Fitting a nanobody to a bacterial 5'-nucleotidase

The site on this bacterial 5'-nucleotidase poses a problem of mixed chemistry. Aromatic and aliphatic side chains lie beside charged groups and exposed backbone, so a binder has to cover oily surface while giving polar atoms a partner or access to water. All the structures and binding changes described here come from computer predictions, and none is measured.

The target sequence is: MPYQIEDKFVTAVASSALFDLTESDSVFRTRGEDEYRQYQREHETDVLNTGVAFPLIKRLLSMNGATAEDQPVEVVLLSRNDPDTGLRVFKSIEHYKLPISRAVFVAGRNPFQYMEAFNASLFLSGNPADVKEAVERGFPAGCIYPTDFIDDDEDHWI

The starting nanobody is: QVQLVESGGGLVQAGGSLRLSCAASGRTFSILIAGWFRQAPGKEREFVAVVLWKIGATDYAHSVKGRFTISRDNAKNTVYLQMNSLKPEDTAVYYCAVYVADPSGRVNPYWGQGTQVTVSS

The two are predicted to dock like this:
Amino acid sequence: MPYQIEDKFVTAVASSALFDLTESDSVFRTRGEDEYRQYQREHETDVLNTGVAFPLIKRLLSMNGATAEDQPVEVVLLSRNDPDTGLRVFKSIEHYKLPISRAVFVAGRNPFQYMEAFNASLFLSGNPADVKEAVERGFPAGCIYPTDFIDDDEDHWI
Amino acid sequence: QVQLVESGGGLVQAGGSLRLSCAASGRTFSILIAGWFRQAPGKEREFVAVVLWKIGATDYAHSVKGRFTISRDNAKNTVYLQMNSLKPEDTAVYYCAVYVADPSGRVNPYWGQGTQVTVSS
Repeated sequence: MPYQIEDKFVTAVASSALFDLTESDSVFRTRGEDEYRQYQREHETDVLNTGVAFPLIKRLLSMNGATAEDQPVEVVLLSRNDPDTGLRVFKSIEHYKLPISRAVFVAGRNPFQYMEAFNASLFLSGNPADVKEAVERGFPAGCIYPTDFIDDDEDHWI
Repeated sequence: QVQLVESGGGLVQAGGSLRLSCAASGRTFSILIAGWFRQAPGKEREFVAVVLWKIGATDYAHSVKGRFTISRDNAKNTVYLQMNSLKPEDTAVYYCAVYVADPSGRVNPYWGQGTQVTVSS
């Protein structure tokens, strides 16, 4: 049995970097749990807007071919979101037709303990603390901020 | 810190070829993703080609697919763009860009200063 299953480029991406979660987060922080629940009910089927990492992730996924044997890239979603936000994230993945292979949704738990099992080559987040923790665990990690984006019709990375 | 130096640009007639090079140098680093972008006068910068360093997988903008080939030389920390069947529409400043990990694992983007490619009709 061949041991070499490490021939993929695996990128882990935070859900809040892949999609724009700022409105949902703001409702929770500024208006409390009751208004957050109402917001979630009202937006349960609404697709999330794209986040700062979306163009790069889309470009990476576009490198995969039509067959299972032509899949050089894998994208893993890492999320600390509650179950209601997780549903919107999954619906948004389906809407944008992103072939994301794995997702970890943990409420308040540290998702980085799973990164070695995924054999991730790169972690992308807009949260400097998450990037620091990933680096401390031995994973290459980069911060993406909103000001790093250019129009998604032209530049996909920087 | 990583420095990128592009070379190989110039003036060429339509139908001709050029090979661009982008050499990365600096303190200990690992290239993760390397690519080429271009910007024509009065236009936004656009994606041209990308290579995933570890595995060698590549992708291209539709406008250059079949004509351009990205490659890398791991020993020289150098990415190349072979440009064949050049058209006047390919006239632009070409930039290389990389995502690079330092020894601690922190990943940062770097850009070259650009090299001019001019394709005459």

Numbering runs sequentially along each chain and follows no antibody scheme. At the start, the nanobody's CDR2 loop lies against target Phe9, Met63 and Pro72, while its CDR3 loop pairs with the backbone of target Ala141. Each mutant is made from the working design, the best so far, and is compared with it.

What happens to binding if we go with p.Leu52Phe? It is predicted to get much weaker. Binder Leu52, in CDR2, nestles against target Phe9, Leu60 and Met63. Phenylalanine is also hydrophobic, but its larger, rigid ring may not fit among them. The mutant cannot be placed reliably on the target, so crowding is only an inference. Leu52 stays.

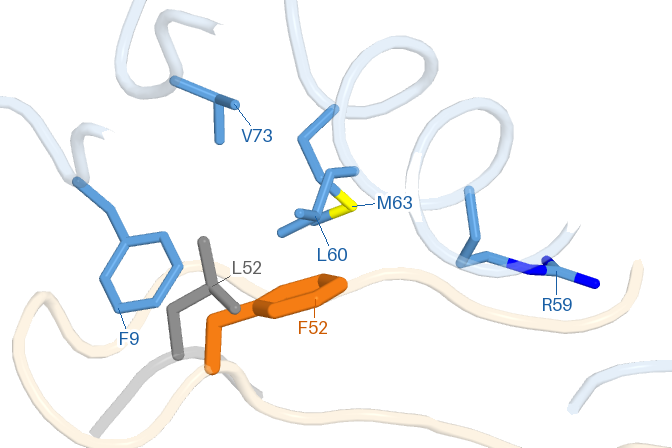
The p.Leu52Phe substitution is shown near target Phe9, Leu60 and Met63, with the old side chain gray, the new one orange and target residues blue. Only one of the repeated predictions is pictured each time, with dashes for its possible hydrogen bonds; the text counts only contacts that most of the models share.

Is it true that p.Asp59Ile + p.Val107Tyr would leave binding unaffected? No, predicted binding drops sharply, and the pair is discarded. Binder Asp59, in CDR2, forms a salt bridge with target Arg59 and a hydrogen bond to target Ser62, neither of which an isoleucine side chain can make. Binder Val107, in CDR3, rests on target Leu122 and Pro140 and bonds backbone to backbone with Ala141, where tyrosine may be too bulky. No dependable bound structure emerges, and either substitution could be responsible.

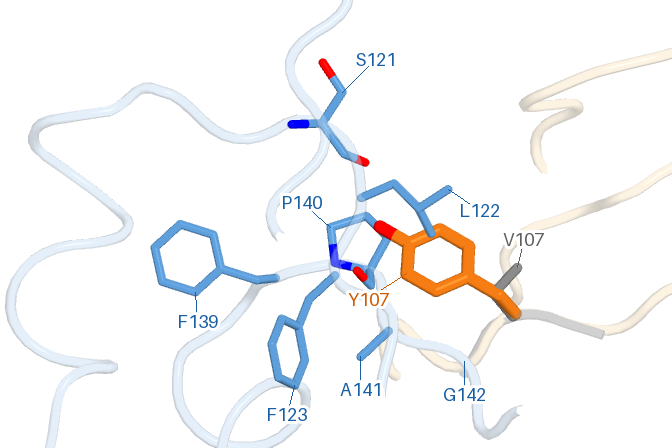
The p.Val107Tyr substitution is overlaid on the earlier design's pose beside target Leu122, Pro140 and Ala141.

Is binding better after p.Asp59Glu, or not? It is not; the prediction is worse. Binder Glu59 still touches target Met63 but loses the salt bridge to target Arg59 and the hydrogen bond to Ser62. The charge is unchanged, so the extra methylene probably carries the carboxylate out of position. Asp59 is retained.

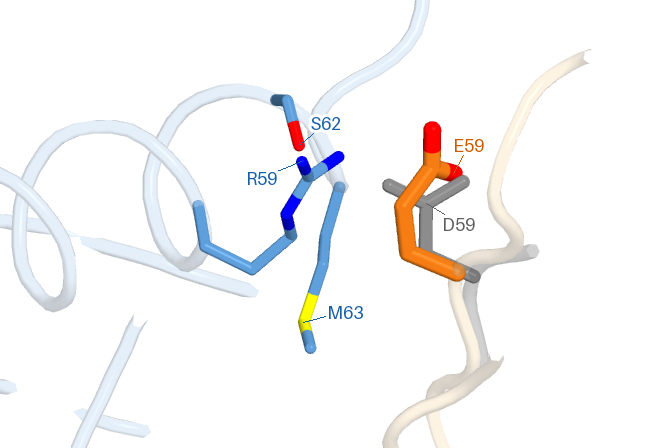
The p.Asp59Glu substitution is shown with target Arg59, Ser62 and Met63.

Is the p.Val50Ser + p.Tyr99Ile mutant a poorer binder than the working design? Yes, it is computed to be poorer, and is set aside. In CDR2, binder Val50 presses against target Met63 and Trp157, which the small, polar serine only grazes. In CDR3, Ile99 keeps the tyrosine's contact with target Trp157 but misses Leu56. Binder Ala97 picks up target Trp157, while contacts with target Leu60 and Ile158 lapse. Thinner hydrophobic coverage is a plausible cause, though the substitutions cannot be judged separately.

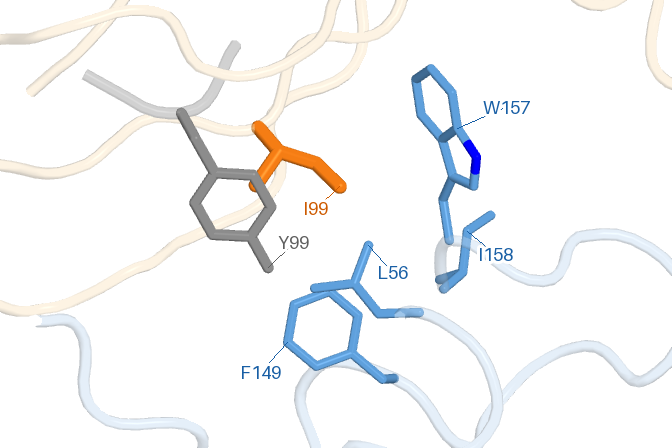
The p.Tyr99Ile substitution is shown among target Leu56, Phe149, Trp157 and Ile158.

True or false: does p.Ile33Val + p.Ile55Val weaken binding? True, modelled binding becomes weaker. Each substitution removes a carbon. Binder Val33, in CDR1, still meets target Phe9 and Trp157, whereas Val55, in CDR2, keeps target Lys8, Phe9 and Pro72 but loses Asp7. Contacts with target Leu56 and Ile158 also disappear. The shorter side chains may fill the interface less snugly, and both isoleucines stay.

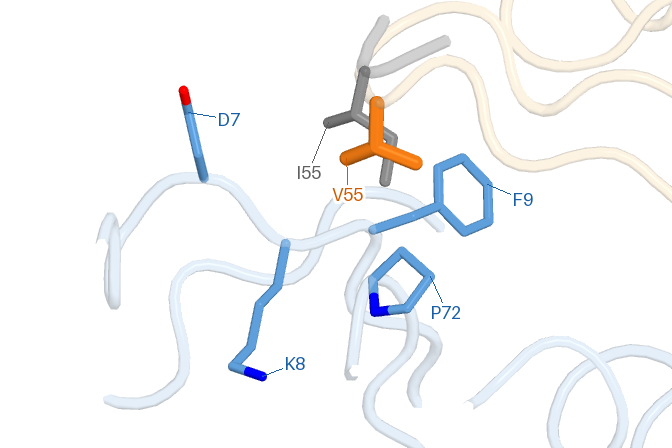
The p.Ile55Val substitution is shown beside target Asp7, Lys8, Phe9 and Pro72.

What happens to binding with p.Gly105Lys? It is predicted to improve. Binder Gly105, in CDR3, offers only a backbone hydrogen bond to target Ala141. Lysine preserves that bond and lays its side chain along target Gly138, Phe139 and Pro140. No salt bridge appears, so the benefit probably comes from added packing, which seems to outweigh contacts lost with target Leu60 and Ile158. This mutant becomes the working design.

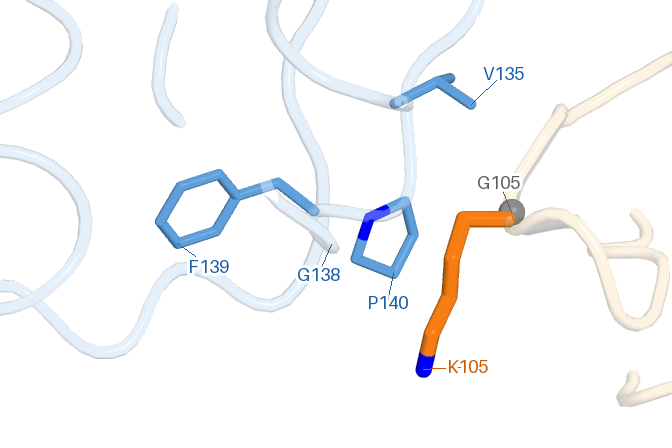
The p.Gly105Lys substitution is shown with target Val135, Gly138, Phe139 and Pro140.

Is it true that p.Lys54Arg + p.Tyr99Phe would leave binding unaffected? No, binding is expected to rise. Binder Lys54, in CDR2, only brushes target Lys8 and Ser121 in the working design. Arginine, with its broad guanidinium group, hydrogen bonds to both, using the backbone of Lys8. Binder Phe99 keeps target Leu56 but loses Trp157. The new bonds are a likely explanation, although this mutant does not isolate them. Both substitutions carry forward.

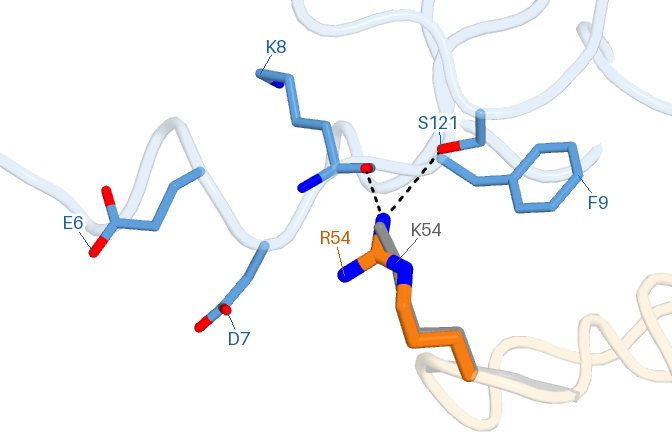
The p.Lys54Arg substitution is shown near target Asp7, Lys8 and Ser121.

Is binding better after p.Arg106Leu, or not? It is predicted to be far worse. Both side chains at this CDR3 position touch target Val131, but the nanobody shifts on the target. Binder Asp59 loses its hydrogen bond to target Ser62, and binder Lys105 leaves target Val135 and Gly138, while new contacts form with target Lys8 and Pro140. The penalty may reflect that rearrangement in this particular design, since the local contact does not explain it. Arg106 stays.

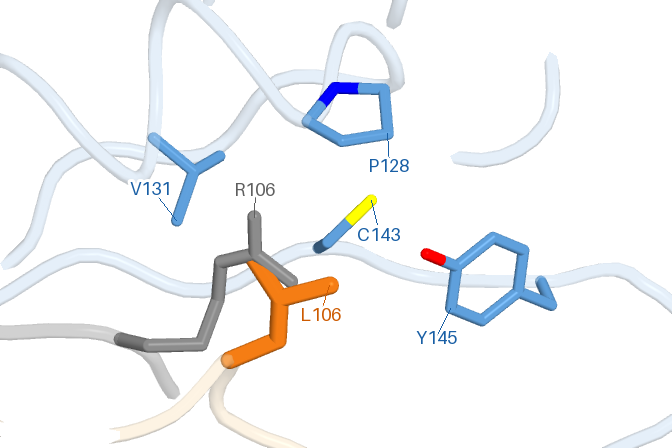
The p.Arg106Leu substitution is shown near target Val131 and Cys143, with the old binder overlaid on the new pose.

Is the p.Leu52Ala + p.Ile55Leu + p.Lys105Leu mutant a poorer binder than the working design? Yes, it is predicted to be much poorer, and is dropped. Alanine removes most of the side chain that meets target Phe9, Leu60 and Met63, possibly leaving a hollow. The other substitutions reshape the binder against target Phe9 and Pro72 and along the target loop from Gly138 to Pro140. Without a trustworthy bound arrangement, the cause remains open.

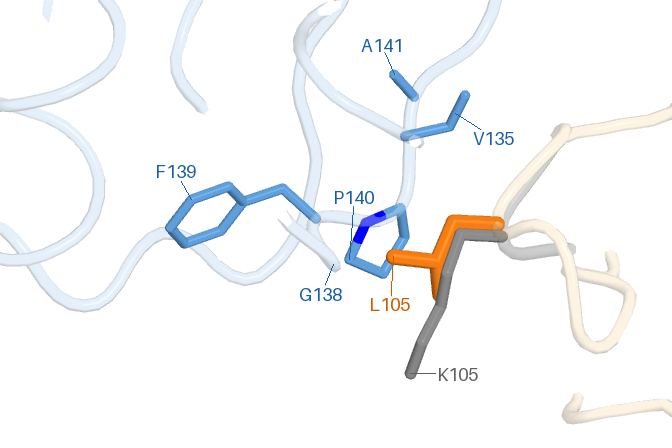
The p.Lys105Leu substitution is overlaid on the earlier design's pose beside target Gly138, Phe139 and Pro140.

True or false: does p.Leu32Val + p.Arg54Asn weaken binding? True, computed binding falls, and neither substitution is kept. In CDR1, Val32 settles against target Phe9, which the leucine scarcely reaches. Binder Asn54, however, gives up the hydrogen bonds to target Lys8 and Ser121 and only skims Glu6. Asparagine can donate hydrogen bonds, but it is probably too short to make these.

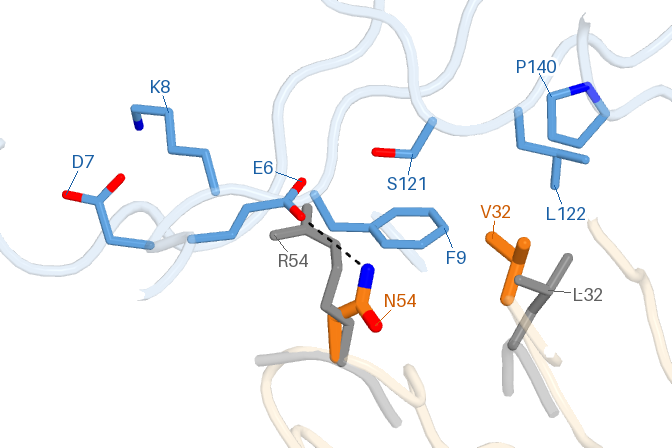
The p.Leu32Val + p.Arg54Asn substitutions are shown with target Glu6, Lys8, Phe9 and Ser121.

What happens to binding if we go with p.Ile55Leu + p.Val100Ala + p.Pro109Val? Predicted binding improves, and this becomes the working design. Binder Leu55 reaches target Asp7 and Lys8 as well as Phe9 and Pro72, perhaps because it branches farther from the backbone than isoleucine. In CDR3, position 100 has no lasting target contact before or after, and Val109 just reaches target Ile158. Binder Leu32 gains target Phe9, while binder Arg54 loses target Ser121 and binder Asp59 loses target Met63. No single substitution can take the credit.

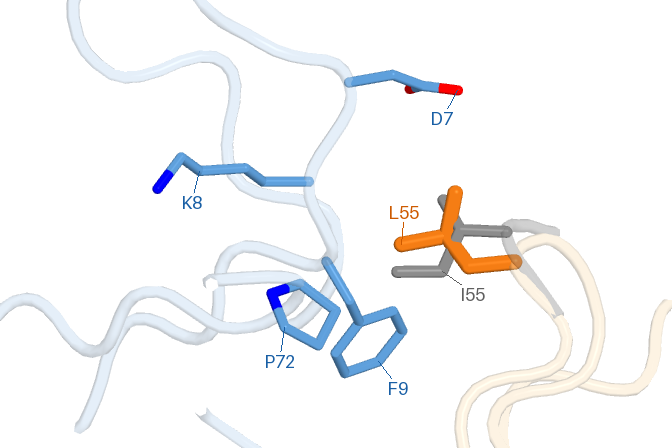
The p.Ile55Leu substitution is shown against target Asp7, Lys8, Phe9 and Pro72.

Is it true that p.Phe99Tyr + p.Arg106Leu + p.Val109Ile would leave binding unaffected? Yes, modelled binding is essentially unchanged, so the working design stands. Within CDR3, Tyr99 keeps target Leu56 but loses Trp157, Leu106 keeps target Val135 but loses Val131, and Ile109 makes no steady contact. The earlier penalty for p.Arg106Leu does not show here, suggesting that its effect depends on the surrounding sequence.

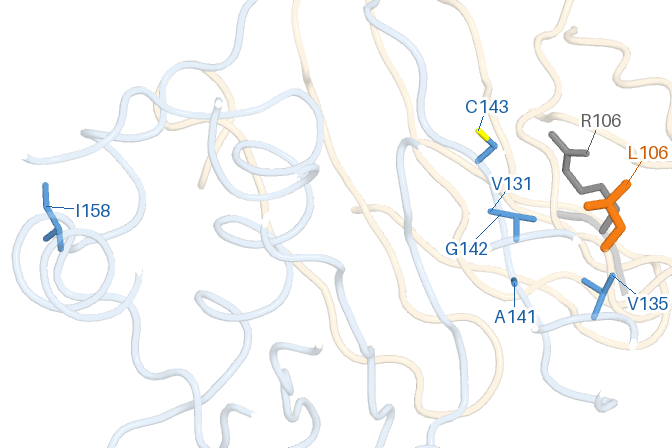
The p.Arg106Leu substitution is shown with target Val131, Val135 and Cys143.

Is binding better after p.Phe99Leu, or not? No better; it is predicted to be about the same. Binder Phe99 sits against target Leu56 and Trp157, while leucine touches them only lightly. Binder Ala97 gains contact with target Trp157, which may compensate. An aromatic ring thus seems dispensable here, though Phe99 remains in the working design.

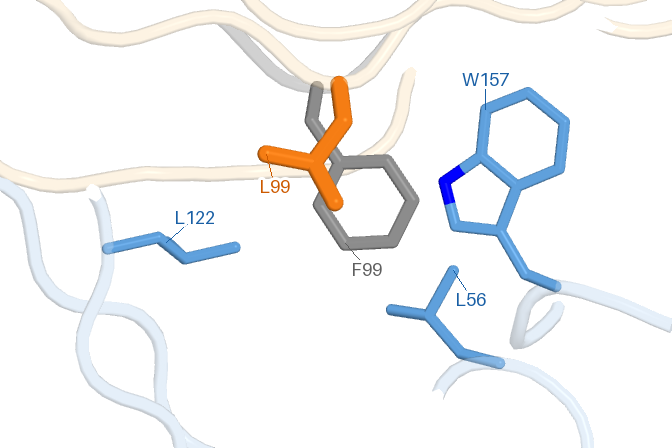
The p.Phe99Leu substitution is shown near target Leu56, Leu122 and Trp157.

Is the p.Leu52Val + p.Leu55Ile mutant a poorer binder than the working design? No, it is computed to be roughly equivalent, and is not adopted. Binder Val52 still meets target Phe9 and Met63, but binder Ile55 retains only target Pro72. Some packing on target Arg59 and the bond to Ser62 disappear. New contacts from binder Ile33 to target Leu56 and from binder Ala57 to target Met63 may offset those losses.

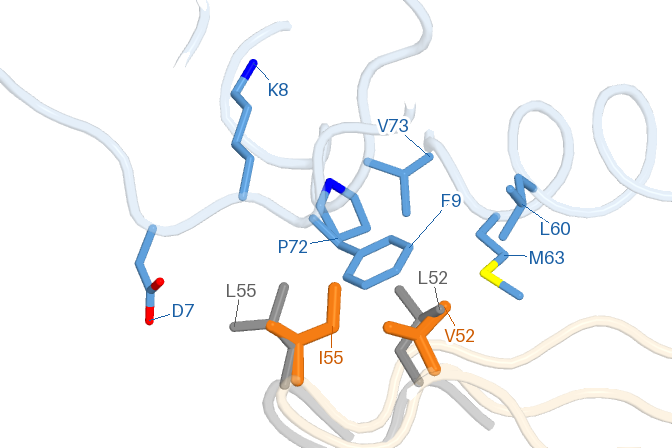
The p.Leu52Val + p.Leu55Ile substitutions are shown with target Phe9, Met63 and Pro72.

True or false: does p.Arg54Asp weaken binding? True, predicted binding becomes far weaker. In the working design, binder Arg54 forms a salt bridge with target Asp7 and a hydrogen bond to the backbone of target Lys8. Aspartate holds no steady contact, plausibly because it is short and repelled by that acid. The nanobody shifts, losing some packing on target Arg59 and Trp157. Arg54 stays.

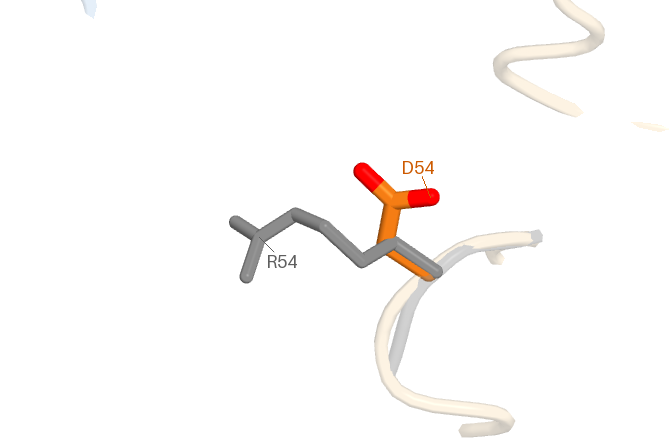
The p.Arg54Asp substitution is shown with the old binder overlaid on the new pose.

The best design overall carries p.Lys54Arg + p.Ile55Leu + p.Tyr99Phe + p.Val100Ala + p.Gly105Lys + p.Pro109Val. It is predicted to bind far better than the start, with a confidently modelled interface.

Its sequence is: QVQLVESGGGLVQAGGSLRLSCAASGRTFSILIAGWFRQAPGKEREFVAVVLWRLGATDYAHSVKGRFTISRDNAKNTVYLQMNSLKPEDTAVYYCAVFAADPSKRVNVYWGQGTQVTVSS

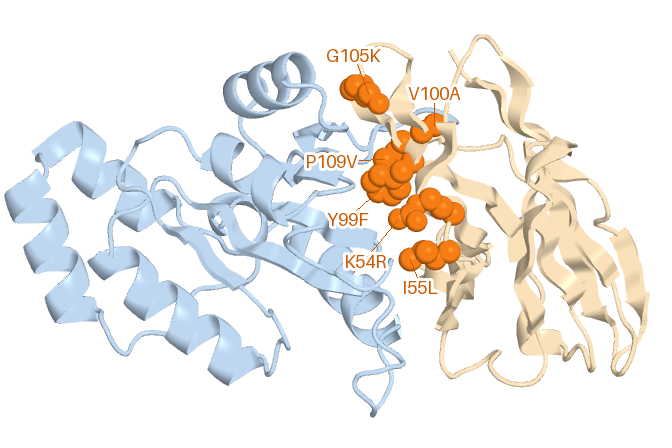
The whole final complex shows the target in pale blue and the binder in pale orange, with side chains that differ from the start as orange spheres.

What, then, does this target want? In CDR2, the predictions favor medium aliphatic side chains at binder positions 50, 52 and 55, covering target Phe9, Met63 and Pro72. Beside them, they favor a long, positive Arg54 for target Asp7 and the Lys8 backbone, and a short, negative Asp59 for target Arg59 and Ser62. In CDR3, they favor Lys105 lying along the target loop while it and binder Val107 pair with the backbone of target Ala141. Binder position 99 accepts phenylalanine or leucine, and arginine is the safer choice at 106. The predictions argue against phenylalanine at binder position 52, aspartate at 54 and a longer acid at 59, and, less certainly, against shrinking several hydrophobic interface side chains together.